A binder at this site has to cover aromatic and aliphatic side chains while also satisfying the polar groups and loop backbone that lie among them. The surface belongs to deoxyuridine 5'-triphosphate nucleotidohydrolase from Microsporidia, and the binder is a 72-residue helical miniprotein. Nothing here is measured in a lab: every structure and every effect comes from computational prediction.

Target sequence: MTVSEIRVRKINPRAKIPKRQSEGAAGYDIHSVESGRIPPNGRKSVRTGLAWDVPQSVVGLVFGRSGLALRNWIEVVETCVHPGEDKELVITLVNNGREVFEYEESSRIAQLVFVPVLSCEIDLVESLDLTERGCLGFGSTGMK

Starting binder: MEELYRARDLIQIKLNAWAKRYPQQAKTLYSFYRDFRTLIIIIGAQPDPKLKAAQAKELREVMDAVIAVGNQ

Predicted complex (target, then binder):
Amino acid sequence: MTVSEIRVRKINPRAKIPKRQSEGAAGYDIHSVESGRIPPNGRKSVRTGLAWDVPQSVVGLVFGRSGLALRNWIEVVETCVHPGEDKELVITLVNNGREVFEYEESSRIAQLVFVPVLSCEIDLVESLDLTERGCLGFGSTGMK
Amino acid sequence: MEELYRARDLIQIKLNAWAKRYPQQAKTLYSFYRDFRTLIIIIGAQPDPKLKAAQAKELREVMDAVIAVGNQ
Repeated sequence: MTVSEIRVRKINPRAKIPKRQSEGAAGYDIHSVESGRIPPNGRKSVRTGLAWDVPQSVVGLVFGRSGLALRNWIEVVETCVHPGEDKELVITLVNNGREVFEYEESSRIAQLVFVPVLSCEIDLVESLDLTERGCLGFGSTGMK
Repeated sequence: MEELYRARDLIQIKLNAWAKRYPQQAKTLYSFYRDFRTLIIIIGAQPDPKLKAAQAKELREVMDAVIAVGNQ
């Protein structure tokens, strides 16, 4: 049921380890390892100082934070953490507001949600079993 | 979960009205609305009913706050 652990490595000693805000939170806070400024209509790739080693059965999805969206008009560019990657997670922020957005070291800039990913074999069939099983014991009046 | 679907629909209506007045800032809100839809799907797939209820409650609280800002 539960993935036992997901490993993370600090590339930068000042990086913060993600924490859930509460037991009911779906995601983990992602922090900037640096300070910076993003002018209106600008964008910036923000370092987190963390590299992730997620299991082959898991992907990490990156989402924006409501506070940054509603107060500062900050959009988080879609990204995720794939199994087998050993590189720093970098979050690109876009400032759609009219004021300069400033962030500091340890500012919360995004959130990360882990979801299971299944590897399934696709089996091409001519018909689905329900109709074939249902043909027993009645006439041929039904059409698939 | 039904309250999350209602909040999603209400947010969409308010966002569409906002986008007419603030088209540049609306880009952020459309991105965030997509995030809400994705999170509703993820929470709906949670097999542990206690955790599902807790996650749904927290997401609903965020969505309610968004709706309240739109009403001002």

Binder helix 2 runs from target N41 and N96, past W73, to F63 and V115. Helix 3 faces target L70 and the S22 to A26 loop, while helix 1 reaches target W73. Each round alters the template, meaning the best design so far, and is compared with it. Changes always refer to binder residues.

Round 1 is S31F+D35W+E58L. S31 rests on target E75, D35 lies on target F63 and hydrogen bonds to the G64 backbone, and E58 hydrogen bonds to target S22. The combination is computed to be strongly unfavorable, with no reliable binding pose. Replacing polar groups with greasy bulk may cost hydrogen bonds and crowd the interface, but the changes cannot be separated.

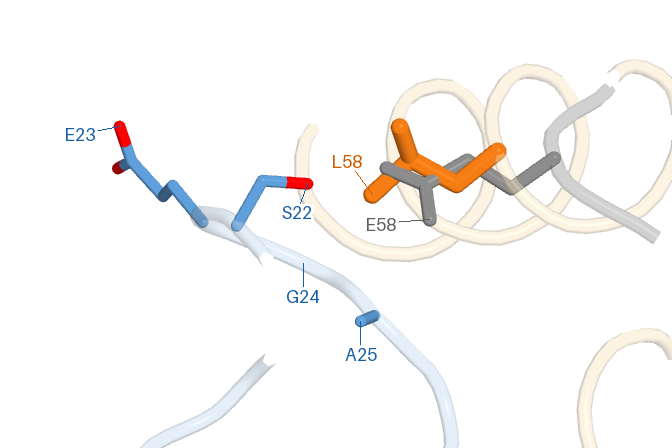
E58L beside target S22, E23, G24 and A25, with the old side chain gray, the new one orange and target residues blue. Each close-up shows one of several predicted models, with close polar atoms joined by dashes; the text counts only contacts that most of the models share.

Round 2 makes the single change F32L in helix 2, where the ring lies against target G64, R65, S66 and A69. This design is predicted to bind far more tightly and becomes the template. Leucine contacts target S66, A69 and L70, although binder Q24 loses its hydrogen bond to target N96. A smaller, more flexible hydrophobe probably fits against this short target helix better than a rigid ring.

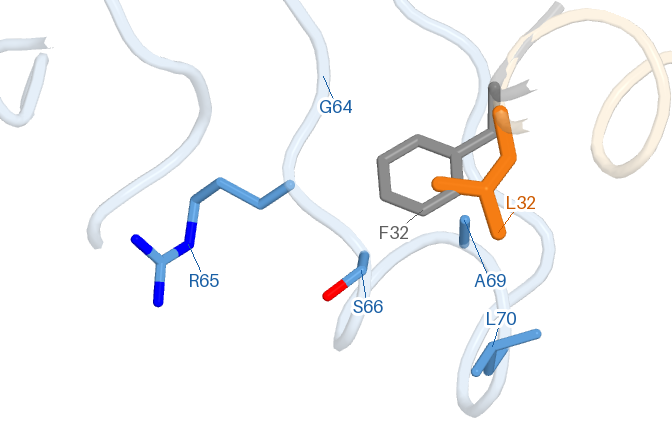
F32L with target G64, R65, S66, A69 and L70.

Round 3 tries Q25L+Q55R+E58Q. Q25 sits on target W73, Q55 touches target A26, and E58 bonds to target S22. The set is predicted to weaken binding severely, and the model cannot place the binder with confidence. It removes a polar group beside target W73 and makes helix 3 more positive, but without a pose the cause stays open.

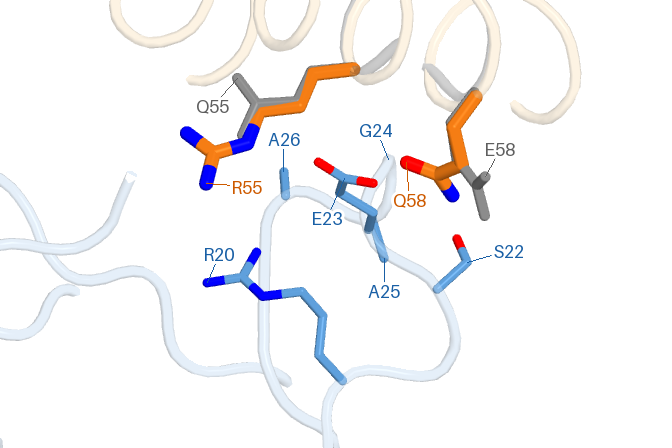
E58Q and Q55R near target R20 and the S22 to A26 loop.

In round 4, Q24N+Q25E+V62D alters a hydrogen bond partner of target N41, a neighbor of target W73 and a valine that only grazes target S66. The result is computed to be favorable and is carried forward. N24 keeps the bond to target N41 and adds one to the N96 backbone. E25 stays on target W73 and forms a salt bridge with R98, while D62 hydrogen bonds to target S66. Binder L32 loses touch with target A69 and L70. The new polar pairings plausibly outweigh that loss, though none is tested alone.

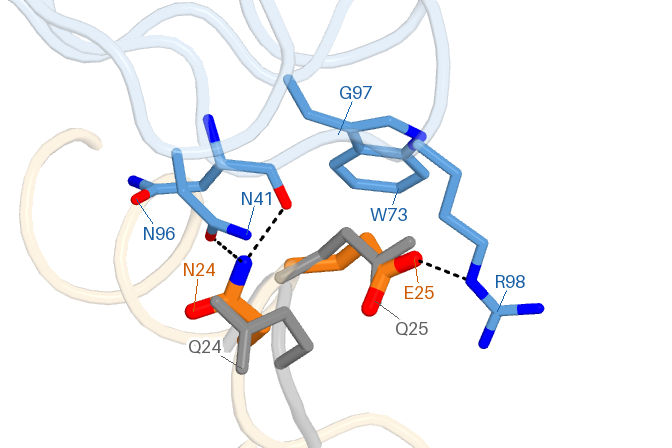
Q24N and Q25E with target N41, W73, N96, G97 and R98.

Round 5 combines S31F, at target E75, with L39I, on target F63, and D62N, at the hydrogen bond to target S66. The model predicts much weaker binding. F31 and I39 keep their partners, but N62 hardly reaches target S66, and binder T28 slips off target I74. Neutral asparagine may be a poorer acceptor for the serine hydroxyl, or the ring at 31 may disturb the seating of helix 2.

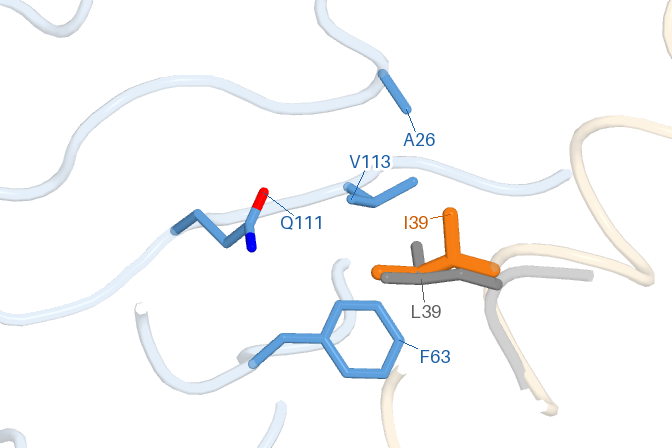
L39I with target A26, F63, Q111 and V113.

Round 6 is E25I+K27E+L32K. E25 pairs with target R98 beside W73, K27 leans on target N96, and L32 covers target S66. Together these are predicted to be very harmful. I25 still touches target W73 but cannot form the salt bridge, E27 makes only faint contact, and binder N24 loses its hydrogen bonds. K32 does bond to target S66, yet burying a charge there is probably costly.

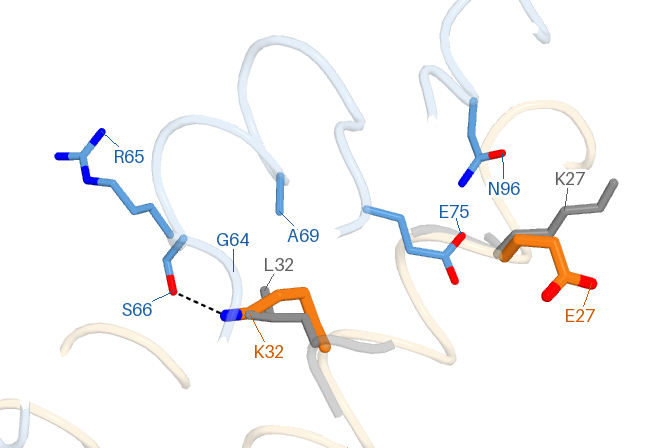
L32K and K27E with target G64, R65, S66, A69, E75 and N96.

Round 7 tests L29W alone, at a leucine lying against target W73. The change is predicted to weaken binding. Tryptophan keeps that contact, but binder D62 loses its bond to target S66 and N24 no longer packs against target N96. The larger ring likely nudges the binder away from its polar partners.

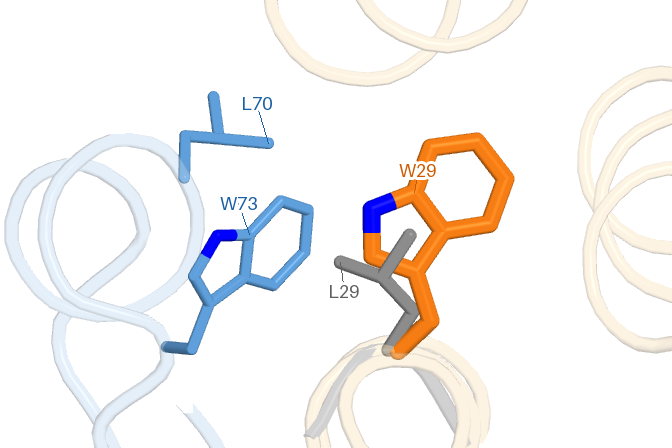
L29W beside target L70 and W73.

Round 8 is T28D. This helix 2 threonine nestles among target A69, W73 and I74, and hydrogen bonds to the W73 backbone and to N96. The design is predicted to bind far more weakly. Aspartate bonds to the target E75 backbone instead, giving up the original bonds and the I74 contact, and the link from binder D62 to target S66 also goes. Threonine seems to suit this niche because it offers a hydroxyl and a methyl in little space, whereas a carboxylate is costly to bury and cannot donate a hydrogen bond.

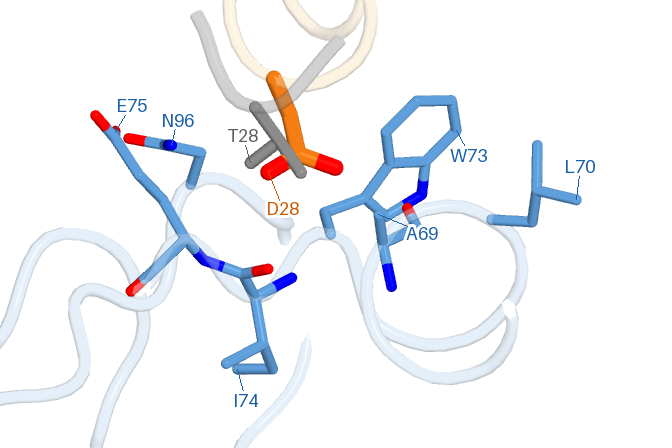
T28D among target A69, L70, W73, I74, E75 and N96.

Round 9 brings N24Q+R34K+E58Q to residues that bond to target N41 and N96, pair with target E78, and bond to target S22, respectively. The set is predicted to be harmless, with no gain, so the template stays. Q24 still bonds to both target asparagines and K34 keeps the salt bridge, while Q58 only brushes the loop. The bond to target S22 looks dispensable, which suggests E58Q alone does not explain round 3.

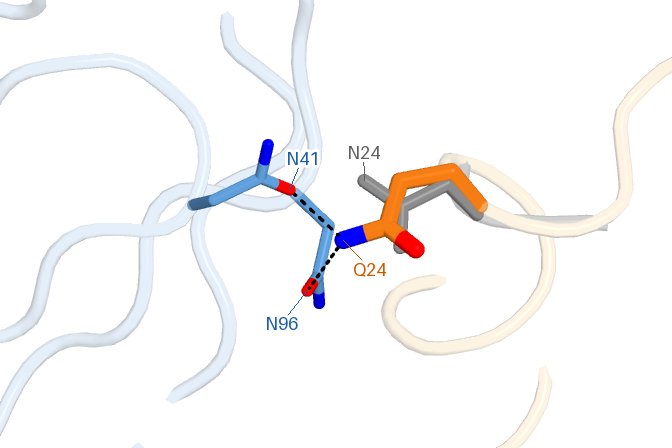
N24Q with target N41 and N96.

Round 10 applies W18R+T38N+I42L. W18 touches target W73, T38 lies on target F63, and I42 spans target F63, V113 and V115. The outcome is computed to be highly unfavorable. R18 and N38 keep their neighbors, L42 loses target V113, and binder N24 lets go of target N41 and N96. More polar side chains probably cover the target's aromatic rings less well, though the share of each change is unknown.

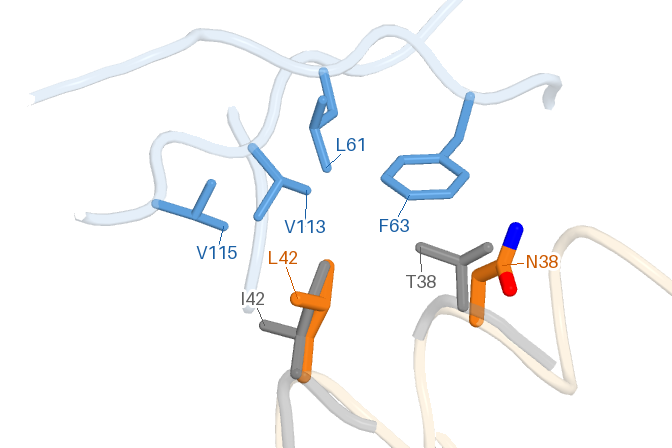
I42L and T38N with target L61, F63, V113 and V115.

Round 11 makes A54V in helix 3, where alanine just skims target G24. Predicted binding is essentially unchanged, and the change is not kept. Valine only skims target E23 and G24. Binder Q55 gains a bond to the target G24 backbone, while R34 loses its salt bridge to target E78. Position 54 appears too peripheral for a little extra bulk to matter.

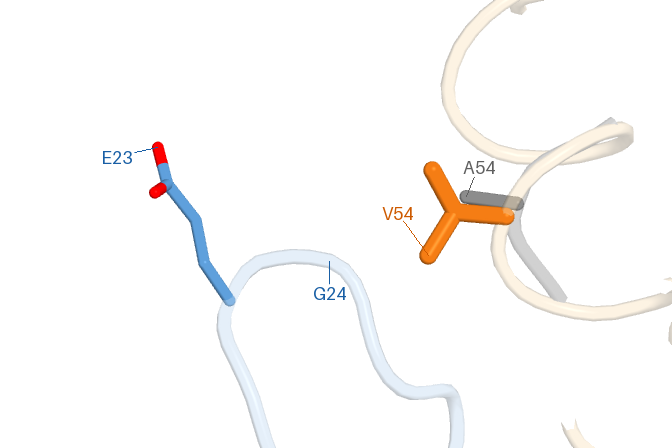
A54V near target E23 and G24.

Round 12 is N24Q+Q55M+A65E, at the partner of target N41 and N96, a contact with target A26, and an alanine at the fringe of target L70. The effect is computed to be neutral, leaving the template in place. Q24 keeps the bond to target N41, M55 lies on target G24 and A26, and E65 reaches target L70. Either amide seems to serve at 24, and the added helix 3 packing brings no evident benefit.

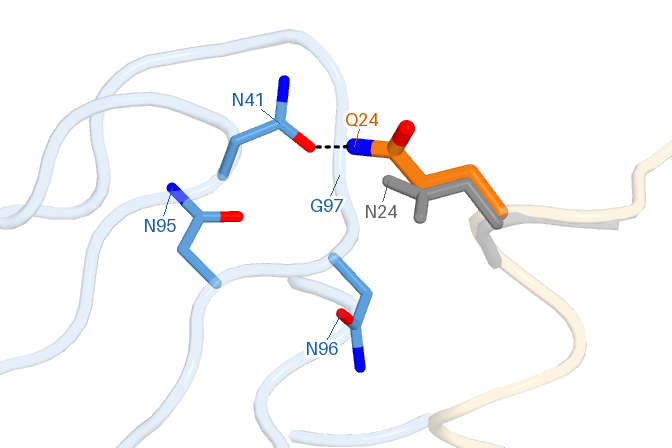
N24Q with target N41, N95, N96 and G97.

In round 13, N24Y+A54G+A65S replaces that same asparagine and the alanines near target G24 and L70. Weaker binding is predicted. Y24 bonds to target N41 and lies on N96 and R98, but the N96 backbone bond is gone and S65 has no lasting contact. Round 12 tolerates losing that bond, so the bulky ring, or the lower helix propensity of glycine and serine, is a likelier cause.

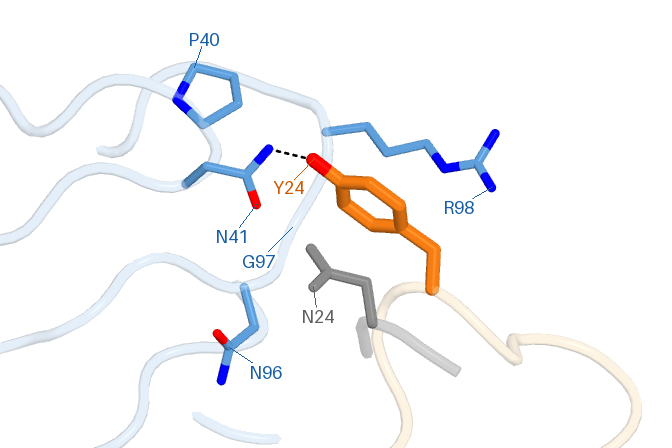
N24Y with target P40, N41, N96, G97 and R98.

Round 14 tries T28K+V66M+V69L. T28 occupies the niche by target W73, V66 rests on target L70, and V69 lightly touches target L70 and W73. The set is predicted to be severely harmful, and no dependable pose emerges. Every replacement is larger, so crowding is plausible, and lysine at 28 would also bury a charge, as aspartate does in round 8.

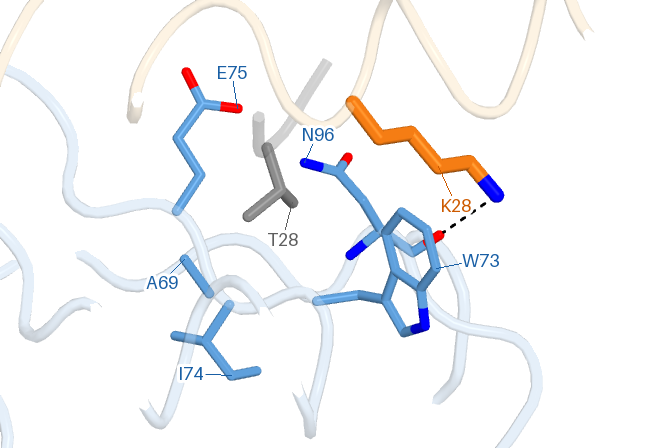
T28K with target A69, W73, I74, E75 and N96.

Round 15 makes Y33Q+I41P in helix 2 together with G70V in helix 3, at positions that have no steady contact with the target. The combination is predicted to strengthen binding and becomes the template. The new residues make no steady contact either. Binder Q55 shifts from target A26 to G24, I42 leaves target F63, and R34 loses its salt bridge. These contacts do not explain the gain. Proline tends to bend a helix, so an altered binder shape is possible but unproven.

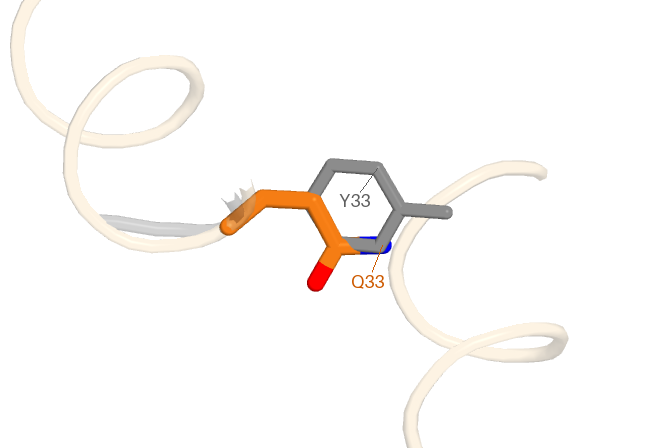
Y33Q, with no target residue close enough to be drawn.

Round 16 is S31W+R34Y+D62I. S31 sits against target E75, R34 now just grazes that residue, and D62 bonds to target S66. The model predicts a large weakening of binding. W31 spreads over target G64, E75 and V76 and bonds to the V76 backbone, while Y34 makes no stable contact. I62 touches target S66 without a hydrogen bond, and binder L32 comes off it. The indole may prop the helix away from the target, adding contacts of its own at the expense of others.

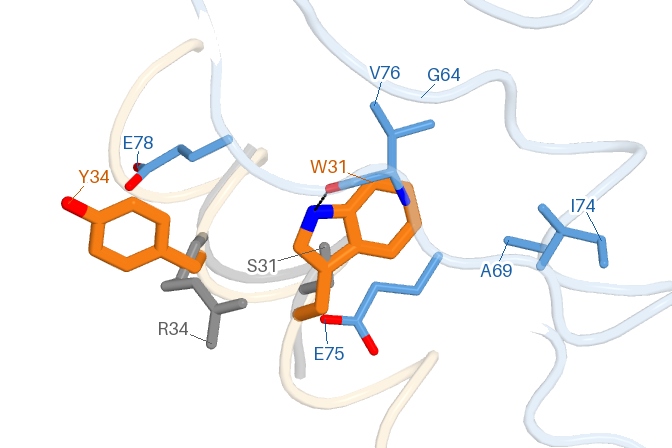
S31W and R34Y with target G64, A69, I74, E75, V76 and E78.

Round 17 applies A54H+Q55W+E58K along helix 3. A54 skims target G24, Q55 rests on it, and E58 bonds to its backbone and to target S22. The set is predicted to be harmless but no better, and is not kept. H54 bonds to the target E23 backbone, W55 bonds to the G24 backbone and covers A25 and A26, and K58 loses steady contact. The loop apparently accepts varied partners, perhaps because new backbone bonds offset the lost ones.

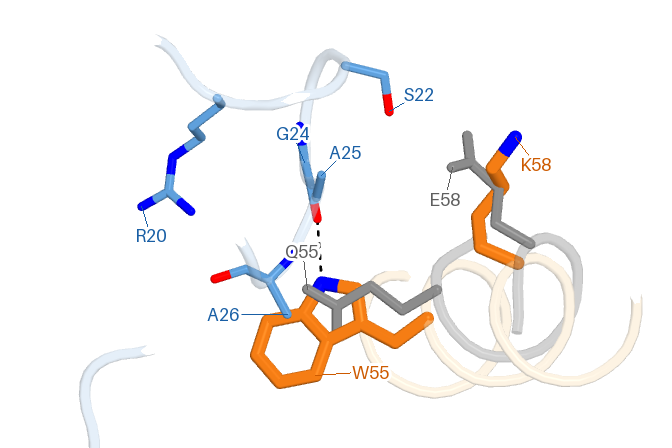
Q55W and E58K with target R20, S22, G24, A25 and A26.

Round 18 combines T28L, in the niche by target W73, with L39E, on target F63, and D62N, at target S66. It is computed to be very unfavorable, and the binder finds no trustworthy placement. Losing the threonine hydroxyl, putting a charge on an aromatic ring and neutralizing the aspartate could each contribute.

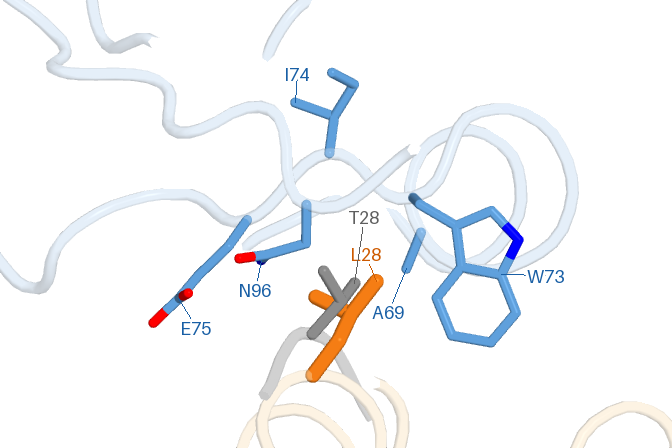
T28L with target A69, W73, I74, E75 and N96.

Round 19 is E25Q+L51I+E58D. E25 lies on target W73 and pairs with R98, L51 brushes target E23, and E58 bonds to target S22 and G24. This design is predicted to bind more weakly. Q25 keeps target W73 but loses the salt bridge, I51 drifts out of contact, and the shorter D58 keeps the bond to target S22 but not G24. Since other rounds tolerate losing the bonds at 58, the missing charge at 25 is the likelier cause.

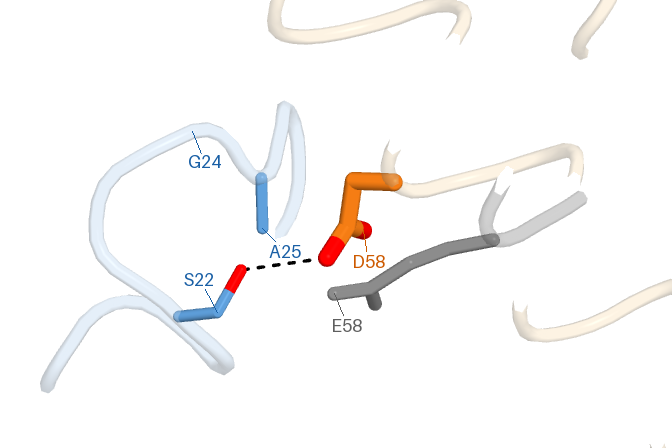
E58D with target S22, G24 and A25.

The best design overall is the round 15 template, carrying Q24N+Q25E+F32L+Y33Q+I41P+V62D+G70V. Its modelled interface is confident, and it is predicted to bind far more tightly than the starting binder.

Final binder: MEELYRARDLIQIKLNAWAKRYPNEAKTLYSLQRDFRTLIPIIGAQPDPKLKAAQAKELREDMDAVIAVVNQ

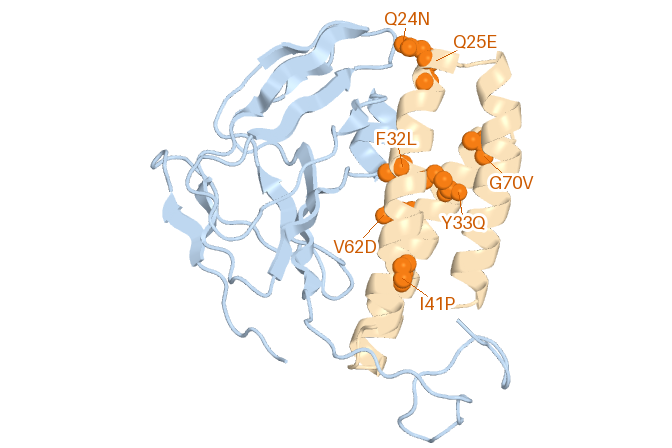
The whole final complex, with the target pale blue, the binder pale orange and side chains that differ from the start as orange spheres.

The predictions favor compact side chains along the center of helix 2, and single changes give the firmest evidence. Binder position 28 wants threonine, which packs and hydrogen bonds beside target W73. Position 32 prefers leucine to phenylalanine near target S66, and position 29 prefers leucine to tryptophan against target W73.

Around that center, combined changes point to an amide at 24 for target N41 and N96, glutamate at 25 for target R98, and aspartate at 62 for target S66. They also support keeping serine at 31, W18 on target W73, D35, T38 and L39 over target F63, I42 on target V115, and V66 and V69 on target L70. Positions 54, 55 and 58, facing the target S22 to A26 loop, are more permissive, and the salt bridge from binder R34 appears optional.

The models argue against large rings at 29 or 31, charges at 28, 32 or 39, and removing the acids at 25 or 62, although most of these are tested only alongside other changes. Extra contacts do not by themselves improve predicted binding, while residues away from the interface can.